# Designing a nanobody against an antitoxin Panacea domain

The target is an antitoxin SocA-like Panacea domain-containing protein, possibly one domain of it.

Target sequence: MPELQPAYPAEKVANRLLDLAARDGRLLTHMQLQKLVYFAHGLSLGLHGRRLIANNFHAWPHGPVAPQLYTRLEGYGAAPIDRPLPDPLPDVLLDEDAAEVIERTYAAYGHMDGWELRAISHLPGSPWATVDEQEKFGPIPDALTERYYREQLRVANTLPHMD

Starting nanobody, numbered sequentially along the chain: QVQLVESGGGLVQPGGSLRLSCAASRSISGLFRLGWYRQAPGKERESVASHVNGRPSLYADSVKGRFTISRDNAKNTVYLQMNSLKPEDTAVYYCTTSDLRRVEYSWGQGTQVTVSS

Computed backbone of the complex, before any changes:
């Protein structure tokens, strides 16, 4: 019987993304990190039907934001993040599925600029765009994110050409 | 990892056009994202064009209306059509790809574009 998969603090997933960037000799900004954490959460929902991030996301003007993670990072402003965040559960390890989702997310999105990540989060029909149209700063439901990412994964194998 | 080789750079006058090509070592038809970034001397690299599979293409404000990303799946080639070139477009241009279905991000070695006034 498959075990129930835990959701993780946003800081733990963020730290893994920071480590992946550091492996490439890069630092991420707050804007990049918020988007990557959300995209990892979305990919986990789409691939596994599973929350990756224990924190909730909201439709802020520059895209999806986890407010608790924002508070951790607001001191950086636009500056690159140069050290790991305090992890509230340091003894909890990312399981294999979570680790792979974060690595896929970094490979897919992690080299993009902040403007690019923001623009992707704002695409028509995205969870952000749907919530923003109905309620500014509103919470982004996991069900909406899951549907969007399932469809994105399904479509990725079928399109032969760009618009 | 996918191998990517850019070509088509060169010297061009302001207002001119170039078409960059990026040959891939295997099929690009299912790749998650195709992109182009550039780096000018003394500046940080910047993304100029991006296409997530199944979505409208995205462009940096500095190149909107002048640059177009496209692909030919049969030739495993990504393109960047650059029109109305300006001296500010002078940079080394790099092609990138990523695949959402596996842990893969690839980039080329770059091609020089020089727009002389």
């Amino acid at each position: 019987m498959p075990e129930l998969q835990p959701a993780y603090p946003a800081e733990k997933v963020a730290n893994r993304l920071l480590d992946l960037a550091a492996r490439d000799g890069r630092l991420l900004t707050h804007m990049q990190l918020q988007k990557l954490v959300y995209f990892a959460h979305g990919l986990s929902l789409g691939l596994h039907g599973r929350r990756l991030i224990a924190n909730n996301f909201h439709a802020w003007p520059h895209g999806p934001v986890a407010p608790q993670l924002y508070t951790r990072l607001e001191g950086y402003g636009a500056a690159p993040i140069d050290r790991p965040l305090p992890d509230p559960l340091p003894d909890v390890l990312l399981d294999e599925d979570a680790a792979e989702v974060i690595e896929r997310t970094y490979a897919a999105y992690g080299h993009m600029d902040g403007w690019e990540l923001r623009a992707i989060s704002h695409l028509p029909g995205s969870p952000w765009a749907t919530v923003d149209e109905q309620e500014k700063f509103g919470p982004i439901p996991d069900a909406l994110t899951e549907r969007y990412y399932r469809e994105q994964l399904r479509v990725a194998n079928t399109l032969p050409h760009m618009d | 990892q996918v191998q990517l080789v850019e070509s088509g750079g060169g010297l061009v006058q302001p207002g001119g056009s170039l078409r960059l090509s990026c040959a891939a070592s295997r099929s690009i038809s299912g790749l998650f994202r195709l992109g182009w970034y550039r780096q000018a001397p003394g500046k940080e690299r910047e993304s100029v064009a991006s296409h997530v599979n199944g979505r409208p293409s995205l462009y940096a404000d500095s190149v909107k209306g002048r640059f177009t990303i496209s692909r030919d799946n049969a030739k495993n080639t990504v393109y960047l059509q650059m029109n109305s070139l300006k001296p500010e477009d002078t940079a080394v241009y790099y092609c990138t790809t990523s695949d959402l279905r596996r842990v893969e991000y690839s980039w080329g070695q770059g091609t020089q574009v020089t727009v002389s006034s």

All structures and binding outcomes here were computed rather than measured.

## 1. V103L

The V103L variant was predicted to bind more weakly than the starting design, the first baseline. In CDR3, valine had rested against target E103 and R104, while leucine lay against R104 and A107. Binder S98 lost its hold on target A108, and binder L100 left target L43, suggesting that the extra bulk displaced the loop.

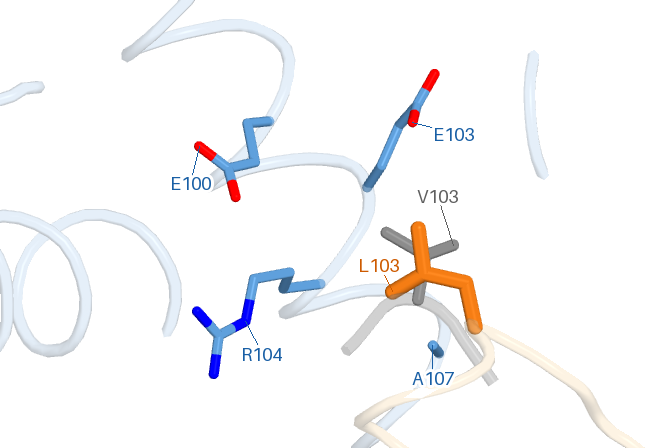
V103L near target E103, R104 and A107, with the old side chain gray, the new one orange and target residues blue. Dashes in these pictures mark polar contacts in a single prediction; the discussion ignores those that don't recur across predictions.

## 2. Y59N

Predicted affinity after Y59N was reduced. This CDR2 tyrosine had only grazed target W115, whereas asparagine settled against target E116 in a shifted pose. New contacts formed, but binder F32 left target A108 and binder S47 lost a backbone hydrogen bond to target W115. The tyrosine may have helped position its neighbors.

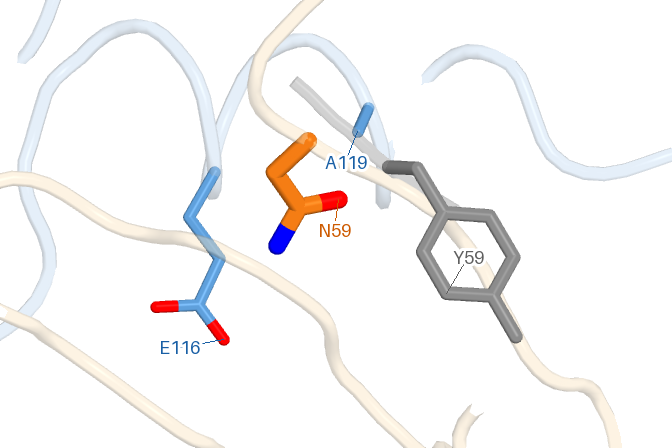
Y59N near target E116 and A119, with the old binder laid onto the new pose.

## 3. Y105D

When Y105D was modeled, the complex was greatly destabilized. The CDR3 tyrosine had packed against target A107 and H111. With aspartate the nanobody docked differently, hydrogen-bonding to target N56 and H58. A short, charged side chain probably could not replace the ring's broad surface at the original site.

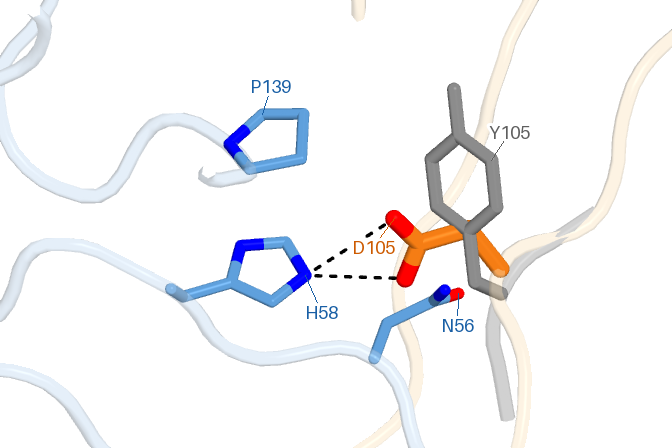
Y105D near target N56, H58 and P139, with the old binder laid onto the new pose.

## 4. R101L

In silico, R101L lowered affinity sharply, and no reliable pose emerged. The CDR3 arginine had made only glancing contact with target R104 and N157, too little to explain so large an effect.

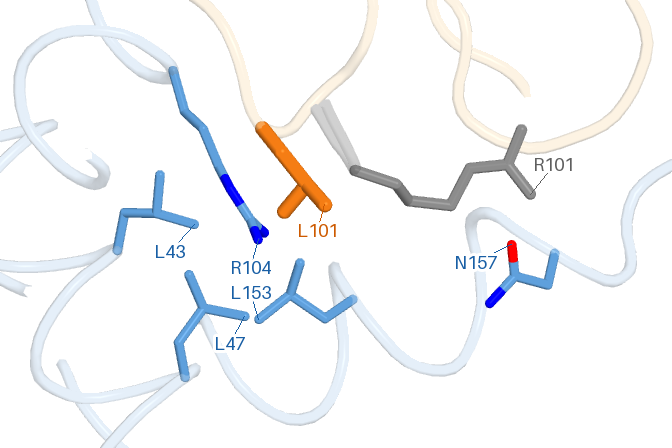
R101L near target L43, R104, L153 and N157, with the variant laid onto the earlier pose.

## 5. N53F

N53F was expected to weaken the complex considerably. The CDR2 asparagine had brushed target A156 and L159. Phenylalanine packed against V155 and L159, and binder R55 gained a hydrogen bond to target Q152. These apparent gains left the outcome unexplained: more contact need not mean a better design.

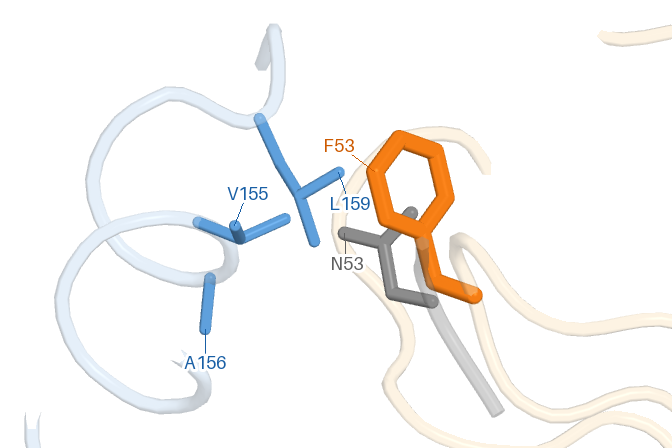
N53F beside target V155, A156 and L159.

## 6. R101S

The R101S change hurt predicted binding. Serine kept a faint contact with target R104 but no longer reached N157, while binder W107 gained packing against target H111. A small polar residue did less harm than leucine, but may have lacked arginine's reach.

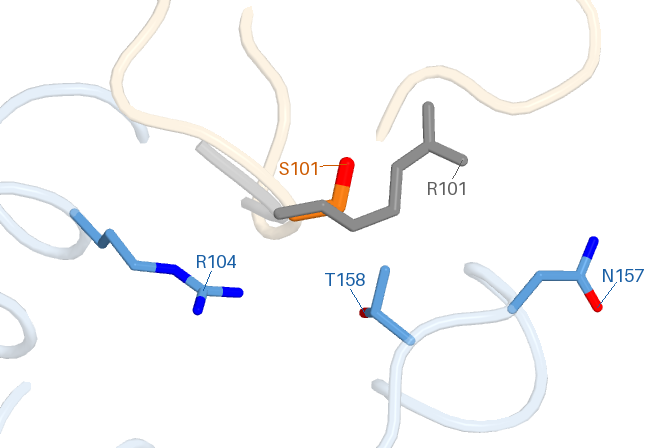
R101S near target R104, N157 and T158.

## 7. R101E

Computed binding of the R101E variant was weaker than the baseline's. Glutamate might have paired with target R104, yet it made no lasting contact. Binder L100 moved from target L153 to R104, and binder Y105 left target A107. With hydrophobic, polar and acidic replacements all losing, arginine seemed to help hold CDR3 in place.

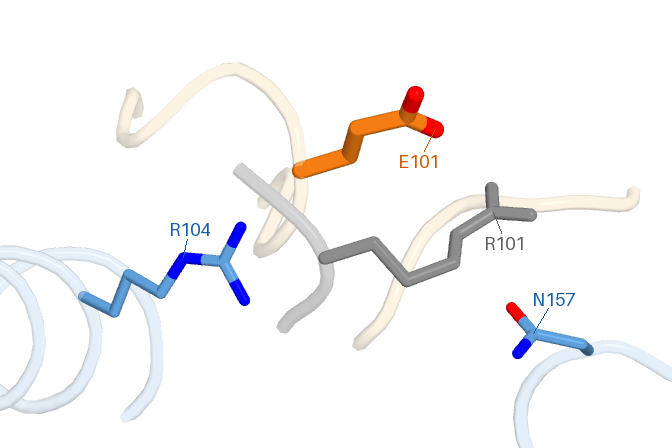
R101E near target R104 and N157.

## 8. N53Q

Modeled affinity after N53Q fell steeply, with no dependable pose. Glutamine keeps the amide and adds just one methylene, and asparagine's light contacts with target A156 and L159 did not account for such sensitivity.

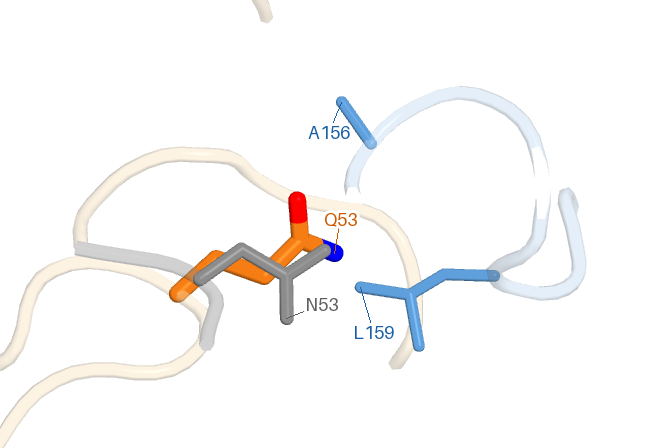
N53Q near target A156 and L159.

## 9. Y59K

Modeling Y59K gave a less stable complex. Where tyrosine had skimmed target W115, lysine formed salt bridges with target D113 and E116, but in a different pose. The charges were complementary, yet both replacements of Y59 moved the nanobody, supporting a positioning role for the ring.

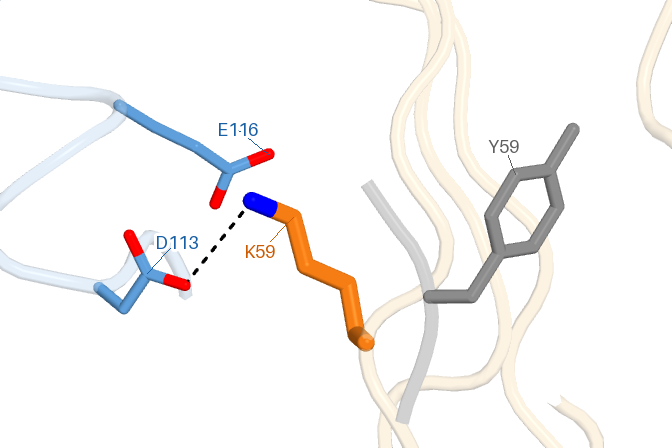
Y59K near target D113 and E116, with the old binder laid onto the new pose.

## 10. R102P

In silico, R102P cut affinity severely and left no credible pose. This arginine had made little contact, only with target R104. Proline restricts the backbone and removes its amide hydrogen, so a distorted CDR3 was a plausible cause.

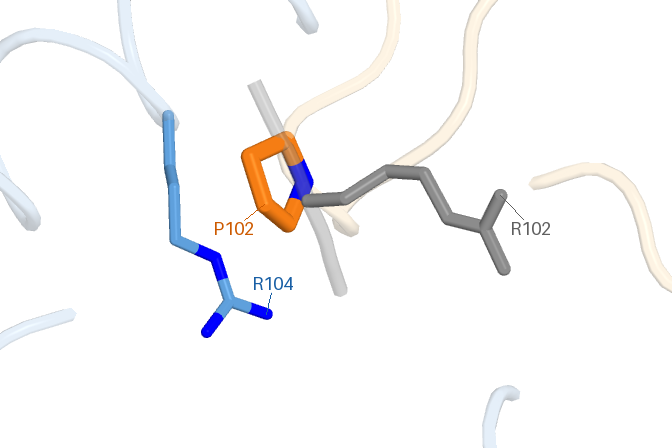
R102P near target R104.

## 11. L34V

L34V was expected to strengthen the complex, and it became the new baseline. Neither leucine nor valine at this CDR1 position held any steady contact with the target. Instead, three binder residues engaged target Q152: F32 by packing, N53 by a backbone hydrogen bond and R55 by another hydrogen bond. The smaller, β-branched side chain may have let the loops settle closer to that helix.

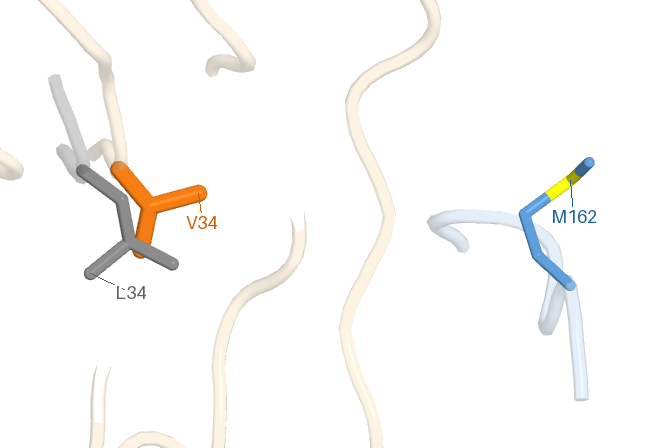
L34V, shown with target M162.

## 12. N53L

On the L34V baseline, N53L was roughly neutral for predicted binding and was not kept. Asparagine now had a backbone hydrogen bond to target Q152 and a hydrogen bond to the backbone of target V155. Leucine kept the first and traded the second for packing against V155, A156 and L159. That exchange on a nonpolar patch appeared to break even.

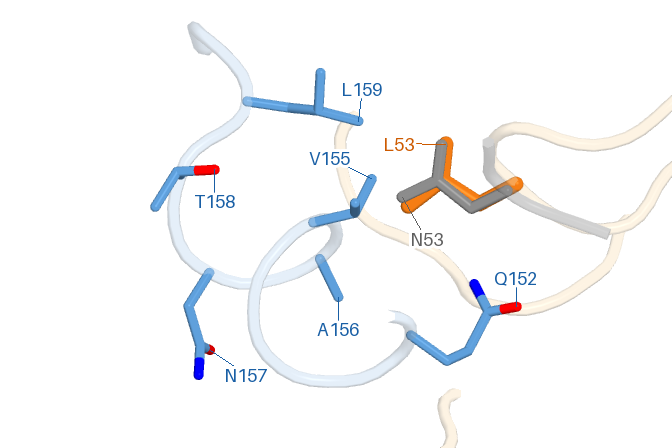
N53L beside target Q152, V155, A156 and L159.

## 13. N53G

The N53G variant was predicted to bind less well than the baseline. Glycine lost both of asparagine's hydrogen bonds and only brushed target V155, while binder F32 and R55 also let go of target Q152. Added flexibility probably loosened the contacts gained with L34V.

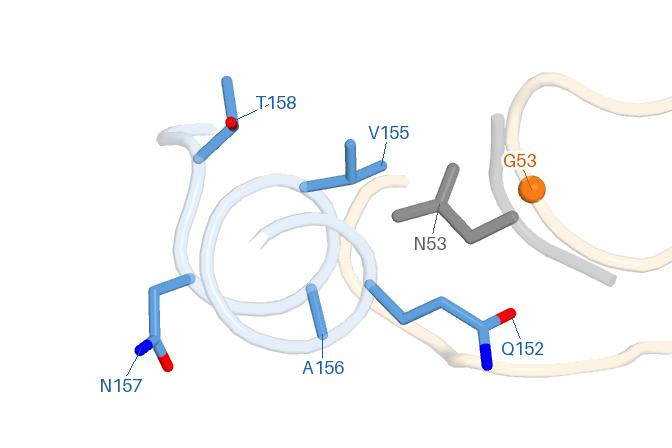
N53G near target Q152, V155 and A156.

## 14. V52Y

Computed affinity after V52Y dropped. The CDR2 valine had packed against target I120. Tyrosine kept that contact, reached target M112 and hydrogen-bonded to target E116. However, binder S50 no longer packed against E116, and binder F32 and N53 lost contacts with target Q152, suggesting that the ring crowded its neighbors.

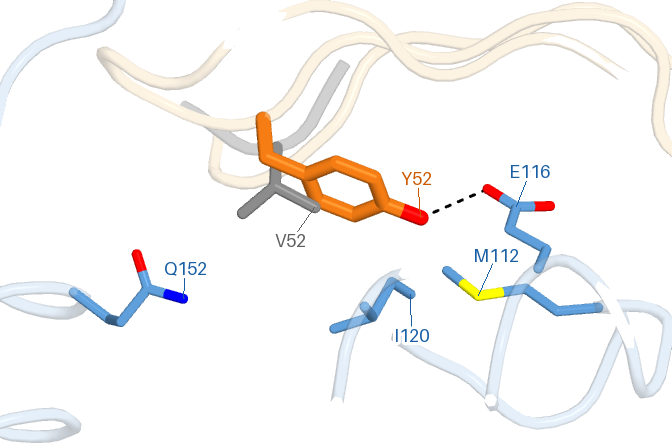
V52Y among target M112, E116, I120 and Q152.

## 15. F32E

When F32E was modeled, the complex was badly destabilized and had no convincing pose. The CDR1 phenylalanine had packed against target A108, Y109 and Q152. Putting a carboxylate in that largely nonpolar site would likely sacrifice packing and carry a heavy desolvation cost.

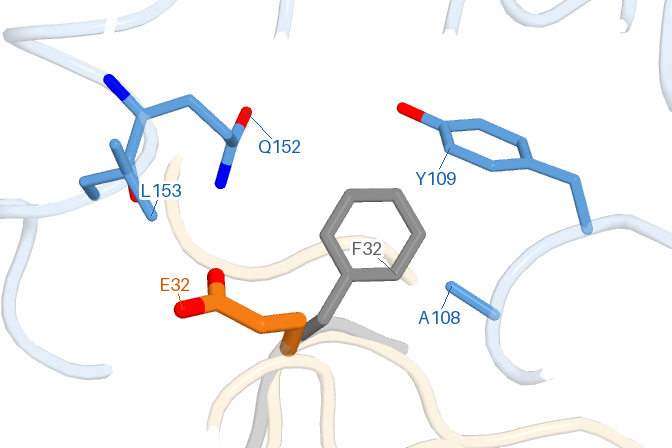
F32E near target A108, Y109, Q152 and L153, with the variant laid onto the earlier pose.

## 16. V103G

In silico, V103G raised affinity, making L34V/V103G the baseline. Glycine gave up valine's packing against target E103 and R104 and only grazed A107. Elsewhere, binder Y37 gained a hydrogen bond to target E116, and binder P56 packed against target P124. Since leucine had done worse here, less bulk or a freer backbone may have let the whole nanobody seat better.

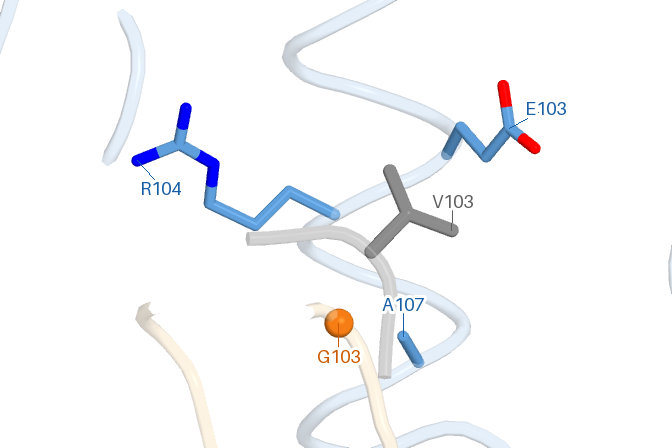
V103G near target E103, R104 and A107.

## 17. F32M

F32M was expected to weaken the complex. Methionine kept the contact with target Q152 and reached L153, but lost A108 and Y109. Although hydrophobic, the flexible chain apparently could not span the site as the flat ring had.

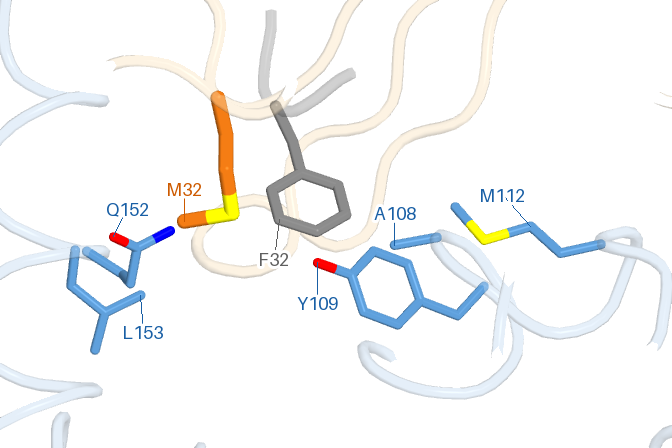
F32M among target A108, Y109, Q152 and L153.

## 18. Y105P

The Y105P change hurt predicted binding greatly. Tyrosine had packed against target H111, and proline touched both H111 and A107, so the contacts alone did not explain the loss. As aspartate had also fared very poorly, the aromatic ring itself probably mattered.

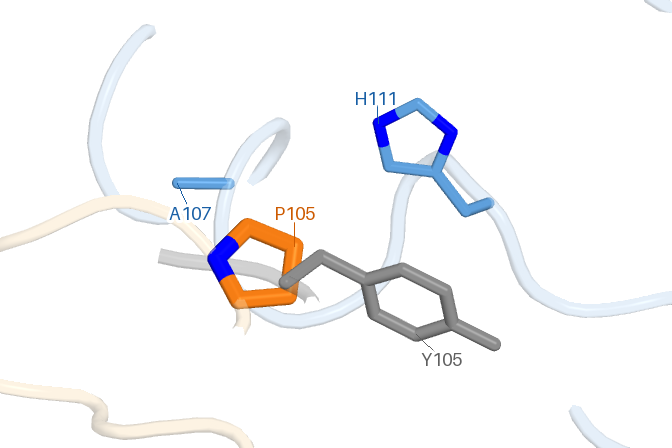
Y105P beside target A107 and H111.

## What the target wants from a binder

The best design was L34V/V103G, with a confidently modeled interface and predicted binding far better than the start.

Final sequence: QVQLVESGGGLVQPGGSLRLSCAASRSISGLFRVGWYRQAPGKERESVASHVNGRPSLYADSVKGRFTISRDNAKNTVYLQMNSLKPEDTAVYYCTTSDLRRGEYSWGQGTQVTVSS

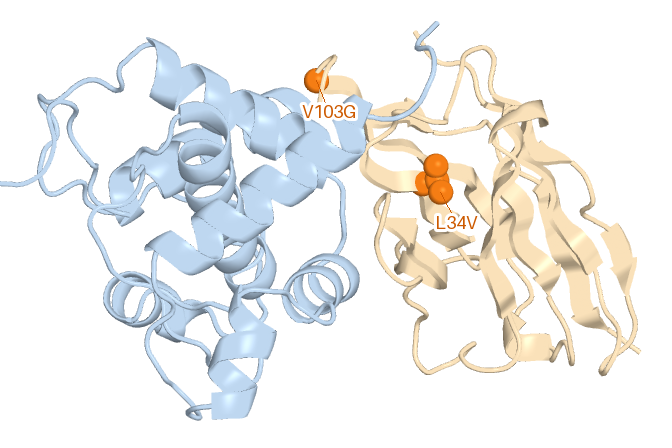
The final complex, with the target pale blue, the binder pale orange and the side chains that differ from the start as orange spheres.

The predictions favored aromatic rings at binder F32, against target A108, Y109 and Q152, and at binder Y105, against target H111. Compact hydrophobic side chains covered other patches: binder V52 on target I120, L58 on A119, I120 and L123, and L100 on L43 and L153. Binder R55 and P56 added packing around target L123, P124 and Y148.

Polar contacts centered on target E116, which formed a salt bridge with binder R33 and hydrogen bonds with Y37 and S50. Binder Y37 and S47 also hydrogen-bonded to target D113, S98 to the backbone of target A108, and R101 to target N157. Of these, only R101 was varied, and arginine beat every replacement.

Away from the main contacts, the predictions favored smaller residues at binder positions 34 and 103, tyrosine at 59, and asparagine or leucine at 53. They disfavored added bulk at 52 and 103, acidic residues at 32, 101 and 105, proline at 102 and 105, and phenylalanine, glutamine or glycine at 53. Both improvements came from smaller side chains that hardly touched the target, if at all, while contacts formed elsewhere.